The target is a DUF982 domain-containing protein from the Brucella/Ochrobactrum group.

Target sequence: MPWGKPVDVQLYGIGKYRVVPDTATAARCLLEDWPEDAHGKEYEEALQACLADLEGLPNTARKSFVKAAKAAGLTIRPCQWH

Starting nanobody, numbered sequentially along the chain: QVQLQESGGGLVQAGGSLRLSCAASGSGNKQKQIGWYRQAPGKLRELVAAIQPWSNREYADSVKGRFTISRDNAKNTVYLQMNSLKAEDTAVYYCNALTTHMHGMLAYWGQGTQVTVSS

A model of the two together, with the target as the first chain:
């Protein structure tokens, strides 16, 4: 499900942002690119919200992803293509 | 294609213990998270415990201190040790594996194993 407001997350070093426009991309970031020391409660809540969204259920996937990124200390900025 | 086979469910008296097993097979040996969910009649499915490749573990508050998730990588099997069982733990328990592919995340589910805790 596309997000109306994509999120840019600094996952790959200084100045290197990943555009996260939808739940599928968010789930890949969580499963492939997430900092090893940030797999706590917020991380798991984000995965559960992404799973719910992909199953077509009510969810908070974008909000939970942003919360997990903040808990991981990752920089977030508004996406440039709103 | 990941296939998940649960085992170890059954009937047990309150205060007792059970150990559930989830054996994973197939081309998806790259599971990023394996977890246990449960669903009691009339209730929503809930996460019970999850484990990631570097052994980070998360538990539902209702099972902390009583349940332990662990993994045997050589057997590609995840276990849920359930101690001090209560009637409210009665549910169908499902194994779940999360993997990635080119277009996002895939979730695989086992067929479930019944756990019944009698008073």
């Amino acid at each position: 499900m596309p997000w109306g407001k994509p999120v840019d997350v600094q996952l790959y070093g200084i100045g290197k942002y990943r555009v996260v426009p939808d739940t599928a991309t968010a789930a890949r970031c969580l499963l492939e690119d997430w900092p090893e020391d940030a797999h706590g409660k917020e991380y798991e809540e984000a995965l559960q919200a992404c799973l719910a969204d992909l199953e077509g259920l009510p969810n908070t996937a974008r909000k939970s992803f942003v919360k997990a990124a903040k808990a991981a200390g990752l920089t977030i900025r508004p996406c440039q293509w709103h | 294609q990941v296939q998940l086979q649960e085992s170890g469910g059954g009937l047990v008296q309150a205060g007792g213990s059970l150990r559930l097993s989830c054996a994973a097979s197939g081309s998806g040996n790259k599971q990023k998270q394996i977890g246990w969910y449960r669903q009691a009649p009339g209730k929503l499915r809930e996460l019970v415990a999850a484990i990631q490749p570097w052994s980070n573990r998360e538990y539902a508050d209702s099972v902390k201190g009583r349940f332990t998730i662990s993994r045997d990588n050589a057997k590609n099997t995840v276990y849920l040790q359930m101690n001090s069982l209560k009637a409210e733990d009665t549910a169908v328990y499902y194994c779940n594996a999360l993997t990635t592919h080119m277009h996002g995340m895939l979730a695989y589910w086992g067929q479930g194993t019944q756990v019944t805790v009698s008073s």

Every structure and outcome here is a computational prediction, and none was measured in an assay.

The T100L mutant was predicted to suffer a large loss in affinity. In the starting design, Thr100 in the binder's CDR3 lay against the target's Leu31 and Glu32 and hydrogen-bonded to the glutamate. Leucine is bulkier and has no hydroxyl to offer, which may explain why the mutant found no reliable binding pose.

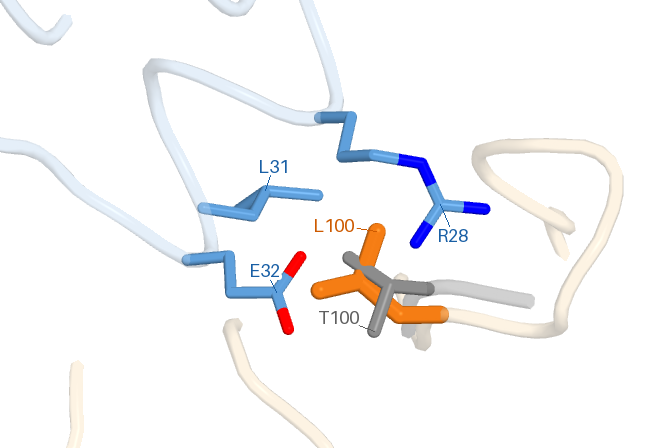
T100L beside the target's Arg28, Leu31 and Glu32, with the old side chain in gray, the new one in orange and target residues in blue. These views use one predicted model apiece and draw its polar contacts as dashes; the text goes by what most predictions agree on, which may be fewer bonds.

G104D sharply lowered predicted affinity. Gly104, also in CDR3, had only grazed the target's Ala24 and Arg28. An aspartate might seem a natural partner for that arginine, but no convincing complex emerged, and the glycine's slight contacts did not reveal why.

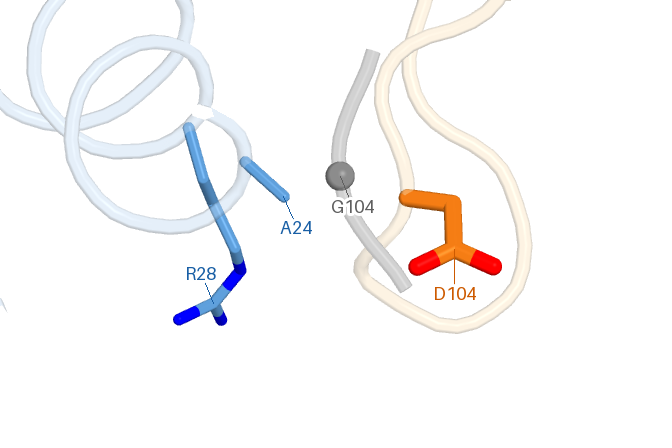
G104D near the target's Ala24 and Arg28.

With T100D/G104A, the binder was expected to engage the target far less readily. The model could not settle on a pose. Aspartate at 100 would replace a hydrogen-bond donor with a negative charge beside the target's Glu32, a plausible source of repulsion, though the alanine at 104 could also have contributed.

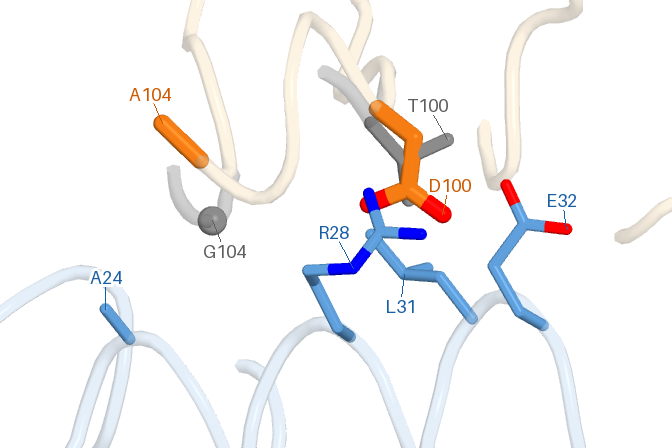
T100D/G104A laid onto the starting design's pose, with the target's Ala24, Arg28, Leu31 and Glu32.

K32N/Q52T was expected to reduce affinity greatly. The binder's Lys32, in CDR1, had rested on the target's Leu31 and formed a salt bridge with Glu32, while Gln52 in CDR2 only brushed His39, Tyr43 and Glu44. No dependable pose remained. Asparagine lacks lysine's reach and charge, making it a reasonable suspect, but the two swaps were not separated.

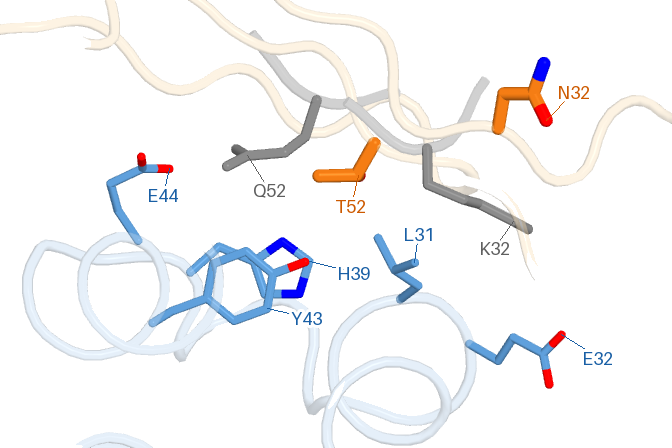
K32N/Q52T with the target's Leu31, Glu32, His39, Tyr43 and Glu44.

H103Y was likely a wash. The CDR3 histidine had skimmed the target's Ala24, and tyrosine skimmed both Ala24 and Arg28. Neither ring seemed to do much at this edge of the interface, and the starting design remained the running best.

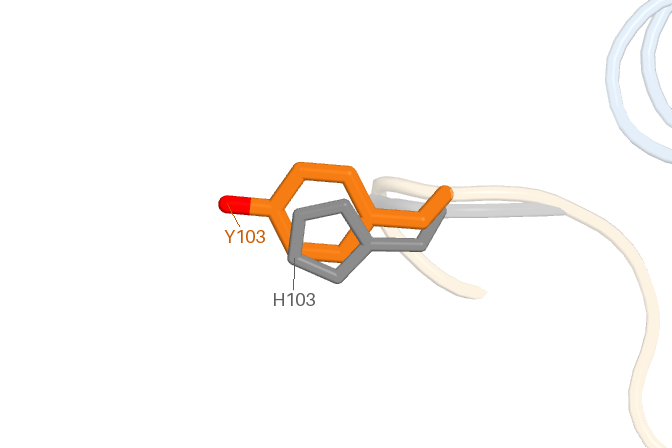
H103Y, with no target residue close enough to be drawn.

The G104L mutant was modelled to bind about as strongly as the running best. Leucine made no lasting target contact, but things shifted around it. The binder's His103 picked up the target's Arg28 and Glu32, and Gln52 hydrogen-bonded to His39, while the Lys32 salt bridge and the backbone hydrogen bond from the binder's His101 to Arg28 disappeared. These changes may have cancelled out, and the swap was not kept. Since leucine fitted, size alone was unlikely to explain the aspartate result at 104.

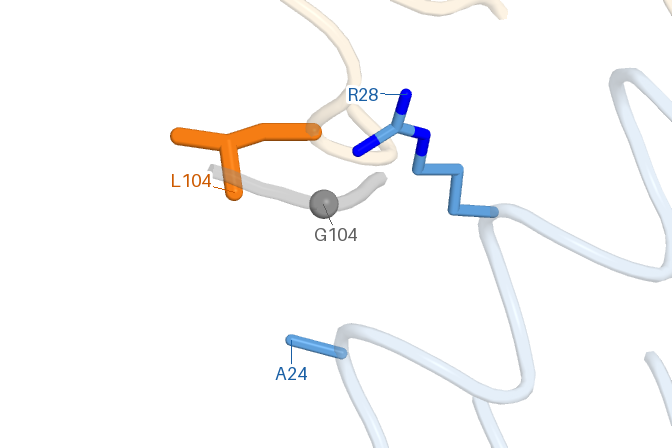
G104L near the target's Ala24 and Arg28.

For L98Y, the prediction was a steep loss in affinity. Leu98 in the binder's CDR3 had made a hydrophobic contact with Leu51 on a target helix. With tyrosine there was no credible pose, perhaps because a rigid ring could not fit where the leucine had.

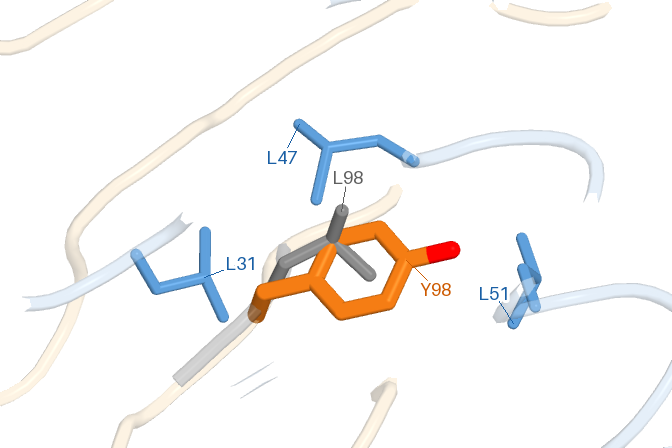
L98Y laid onto the starting design's pose, with the target's Leu31, Leu47 and Leu51.

E58S raised predicted affinity. Glu58 in the binder's CDR2 had sat against the target's Gly40 and Glu44, putting two acids side by side. Serine hydrogen-bonded to Glu44 instead, probably relieving that repulsion. Nearby, the binder's Gln52 gained hydrogen bonds to His39 and Tyr43, and its Asn56 gained one to His39. This mutant became the running best.

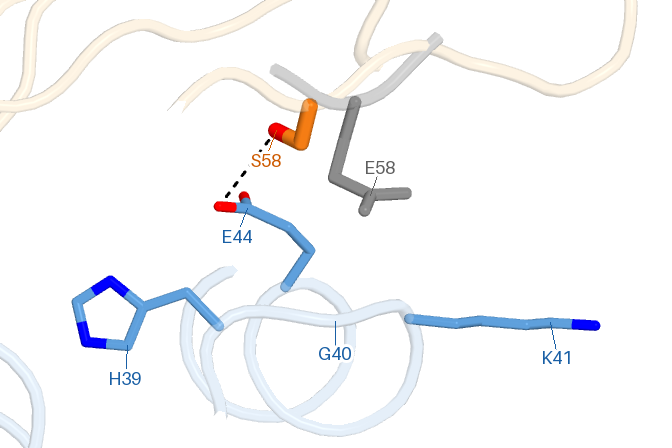
E58S with the target's His39, Gly40, Lys41 and Glu44.

Carrying L98F, the binder was predicted to bind much less readily. In the running best, Leu98 made only glancing contact with the target's Leu31, yet phenylalanine left no trustworthy pose. Both aromatics had now fared badly here, suggesting that the trouble lay in the ring's bulk or shape more than in tyrosine's hydroxyl.

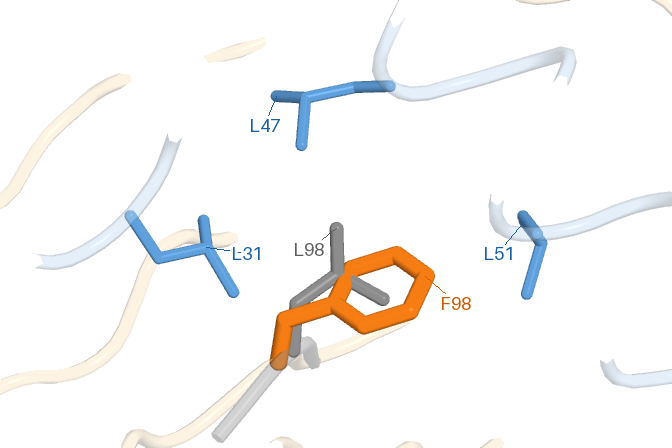
L98F laid onto the running best's pose, with the target's Leu31, Leu47 and Leu51.

Q52T/S58F was expected to increase affinity. Thr52 kept the hydrogen bond to the target's His39 and lay against His39 and Tyr43, though it no longer hydrogen-bonded to the tyrosine. Phe58 traded serine's hydrogen bond for broader contact with Gly40, Lys41 and Glu44, a surface where backbone and side-chain carbons can support a flat ring. The binder's Pro53 and Trp54 also reached Leu31, and Trp54 reached Glu32, while the Lys32 salt bridge was lost.

Neither swap could take sole credit, and both were carried into the new running best. Thr52 was evidently acceptable in this setting, which cast more suspicion on Asn32 in the earlier pair, although the salt bridge itself now looked dispensable.

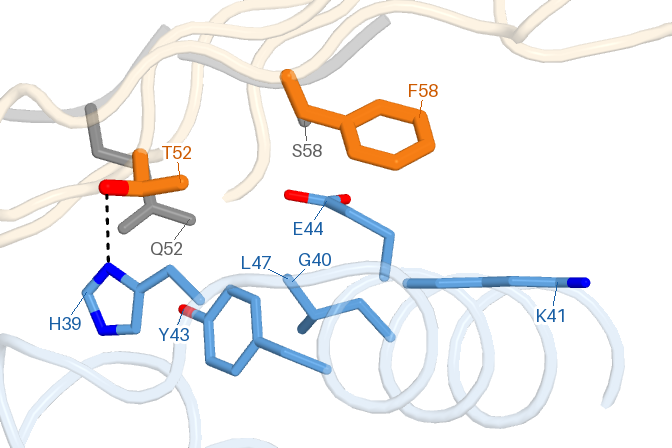
Q52T/S58F with the target's His39, Gly40, Lys41, Tyr43 and Glu44.

F58R was likely a setback. Arginine kept contact with the target's Gly40 and Lys41 but lost Glu44, forming no salt bridge with it. The binder's framework Tyr37 gained a hydrogen bond to Glu44, but Thr52 lost its bond to His39, and Trp54 slipped off Leu31 and Glu32. With acidic Glu44 and basic Lys41 both close by, this spot may suit a neutral residue better than either charge.

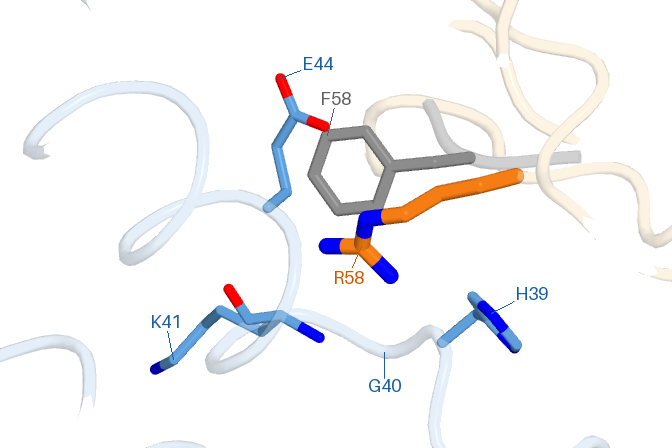
F58R with the target's His39, Gly40, Lys41 and Glu44.

The T100F mutant was computed to bind far less strongly than the running best. Phenylalanine covered the target's Arg28, Leu31 and Glu32, as threonine had, and added Ala27, but it gave up the hydrogen bond to Glu32. In CDR2, Thr52 lost its His39 bond and Tyr43 contact, and Trp54 lost Leu31. Extra hydrophobic surface apparently could not replace a small, well-placed hydroxyl.

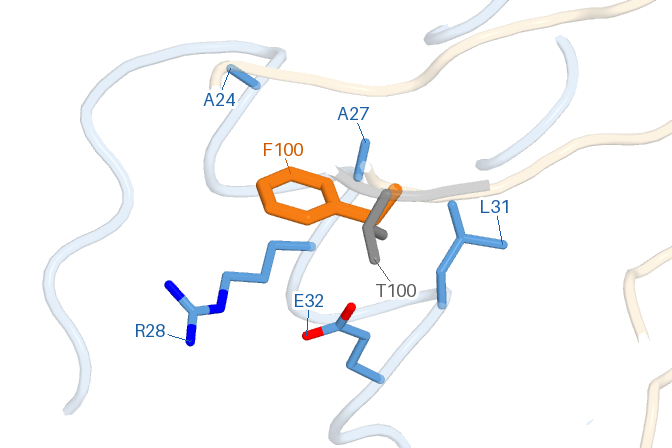
T100F with the target's Ala27, Arg28, Leu31 and Glu32.

T100G/G104R brought a large predicted drop in affinity. Gly100 scarcely reached the target's Leu31 and Glu32, and Arg104 only grazed Ala24. The binder's Thr52 again lost its bond to His39, and Pro53 and Trp54 left Leu31. The arginine's share was unknown, but every replacement of Thr100 had now lost both the hydroxyl and much of the predicted affinity.

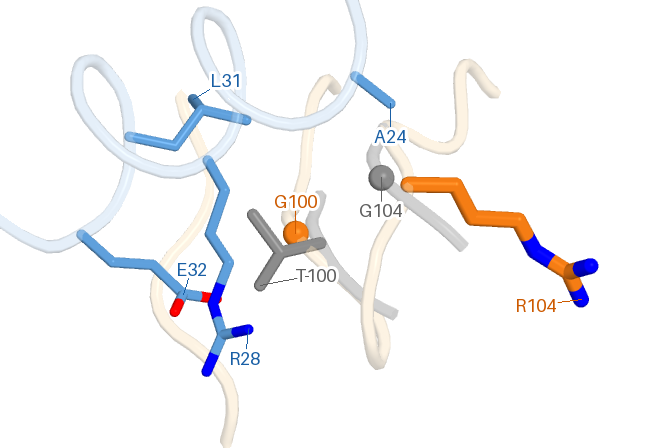
T100G/G104R with the target's Ala24, Arg28, Leu31 and Glu32.

N56L lowered modelled affinity by a wide margin. Asn56 in CDR2 had hydrogen-bonded to a target loop, through the backbone of Glu36 and through His39. Leucine, similar in size but nonpolar, hardly met either residue. The binder's Thr52 also came away from His39 and Tyr43, and a new contact between Leu98 and the target's Leu31 did not compensate. The amide probably helped hold CDR2 against the loop.

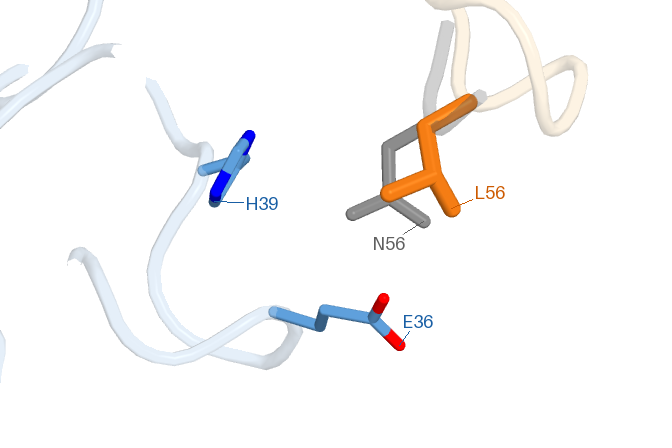
N56L with the target's Glu36 and His39.

With W54V, the binder was predicted to bind more readily. Trp54 in CDR2 had spread across the target's Leu31, Glu32, Asp33, Trp34, Glu36 and His39, whereas valine touched only Glu36 and His39. The neighboring Pro53 settled onto His39 and Tyr43, while Thr52 lost its His39 bond and Tyr43 contact, and Asn56 lost its bond to the Glu36 backbone. The smaller residue may have let CDR2 seat more comfortably, though the contacts alone did not explain the gain. This mutant became the running best.

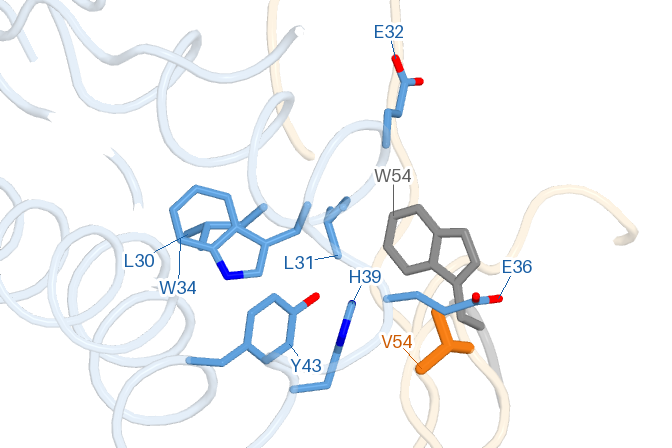
W54V with the target's Leu31, Glu32, Trp34, Glu36 and His39.

Q33I was expected to cut affinity severely. Gln33 in the binder's CDR1 had hydrogen-bonded to the target's Glu44. Isoleucine cannot do that and may have left the acid without a partner; the mutant had no well-defined pose.

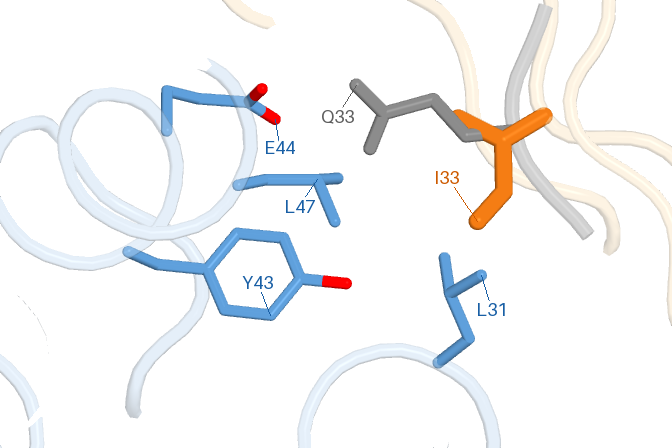
Q33I laid onto the running best's pose, with the target's Leu31, Tyr43, Glu44 and Leu47.

The best design overall carried Q52T/W54V/E58F relative to the start, all in CDR2. It had a confidently modelled interface and was predicted to bind far better than the starting nanobody.

Final sequence: QVQLQESGGGLVQAGGSLRLSCAASGSGNKQKQIGWYRQAPGKLRELVAAITPVSNRFYADSVKGRFTISRDNAKNTVYLQMNSLKAEDTAVYYCNALTTHMHGMLAYWGQGTQVTVSS

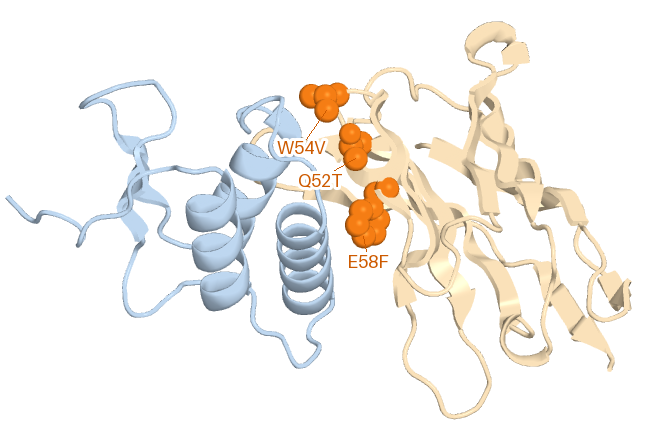
The final complex, with the target in pale blue, the binder in pale orange and the side chains that differ from the start as orange spheres.

For this target, the predictions favored hydrogen-bond donors facing its helical glutamates: the binder's Thr100 for Glu32 and Gln33 for Glu44. They favored leucine over aromatics at binder position 98, near the target's Leu47 and Leu51. Along the target's Glu36 to Glu44 stretch, the preferred CDR2 had compact threonine and valine at 52 and 54, a polar asparagine at 56, and a neutral residue at 58, with phenylalanine in the best design.

Other binder residues carried the interface without being tested alone. Met105 filled the hydrophobic patch formed by the target's Ala27, Leu31, Cys50, Leu51 and Leu54, Lys32 and Pro53 rested on Leu31, and the His101 backbone bonded to Arg28. From the framework, Arg45 and Trp109 held the target's Glu55, and the binder's Leu47 lay against Glu44 and Gln48.

The predictions argued against nonpolar replacements at binder positions 33, 56 and 100, rings at 98, a charge at 58 and aspartate at 104, and offered little reward for extra bulk at 103 or 104. Throughout, they favored side chains matched to the local shape and polarity over those that simply touched more of the target.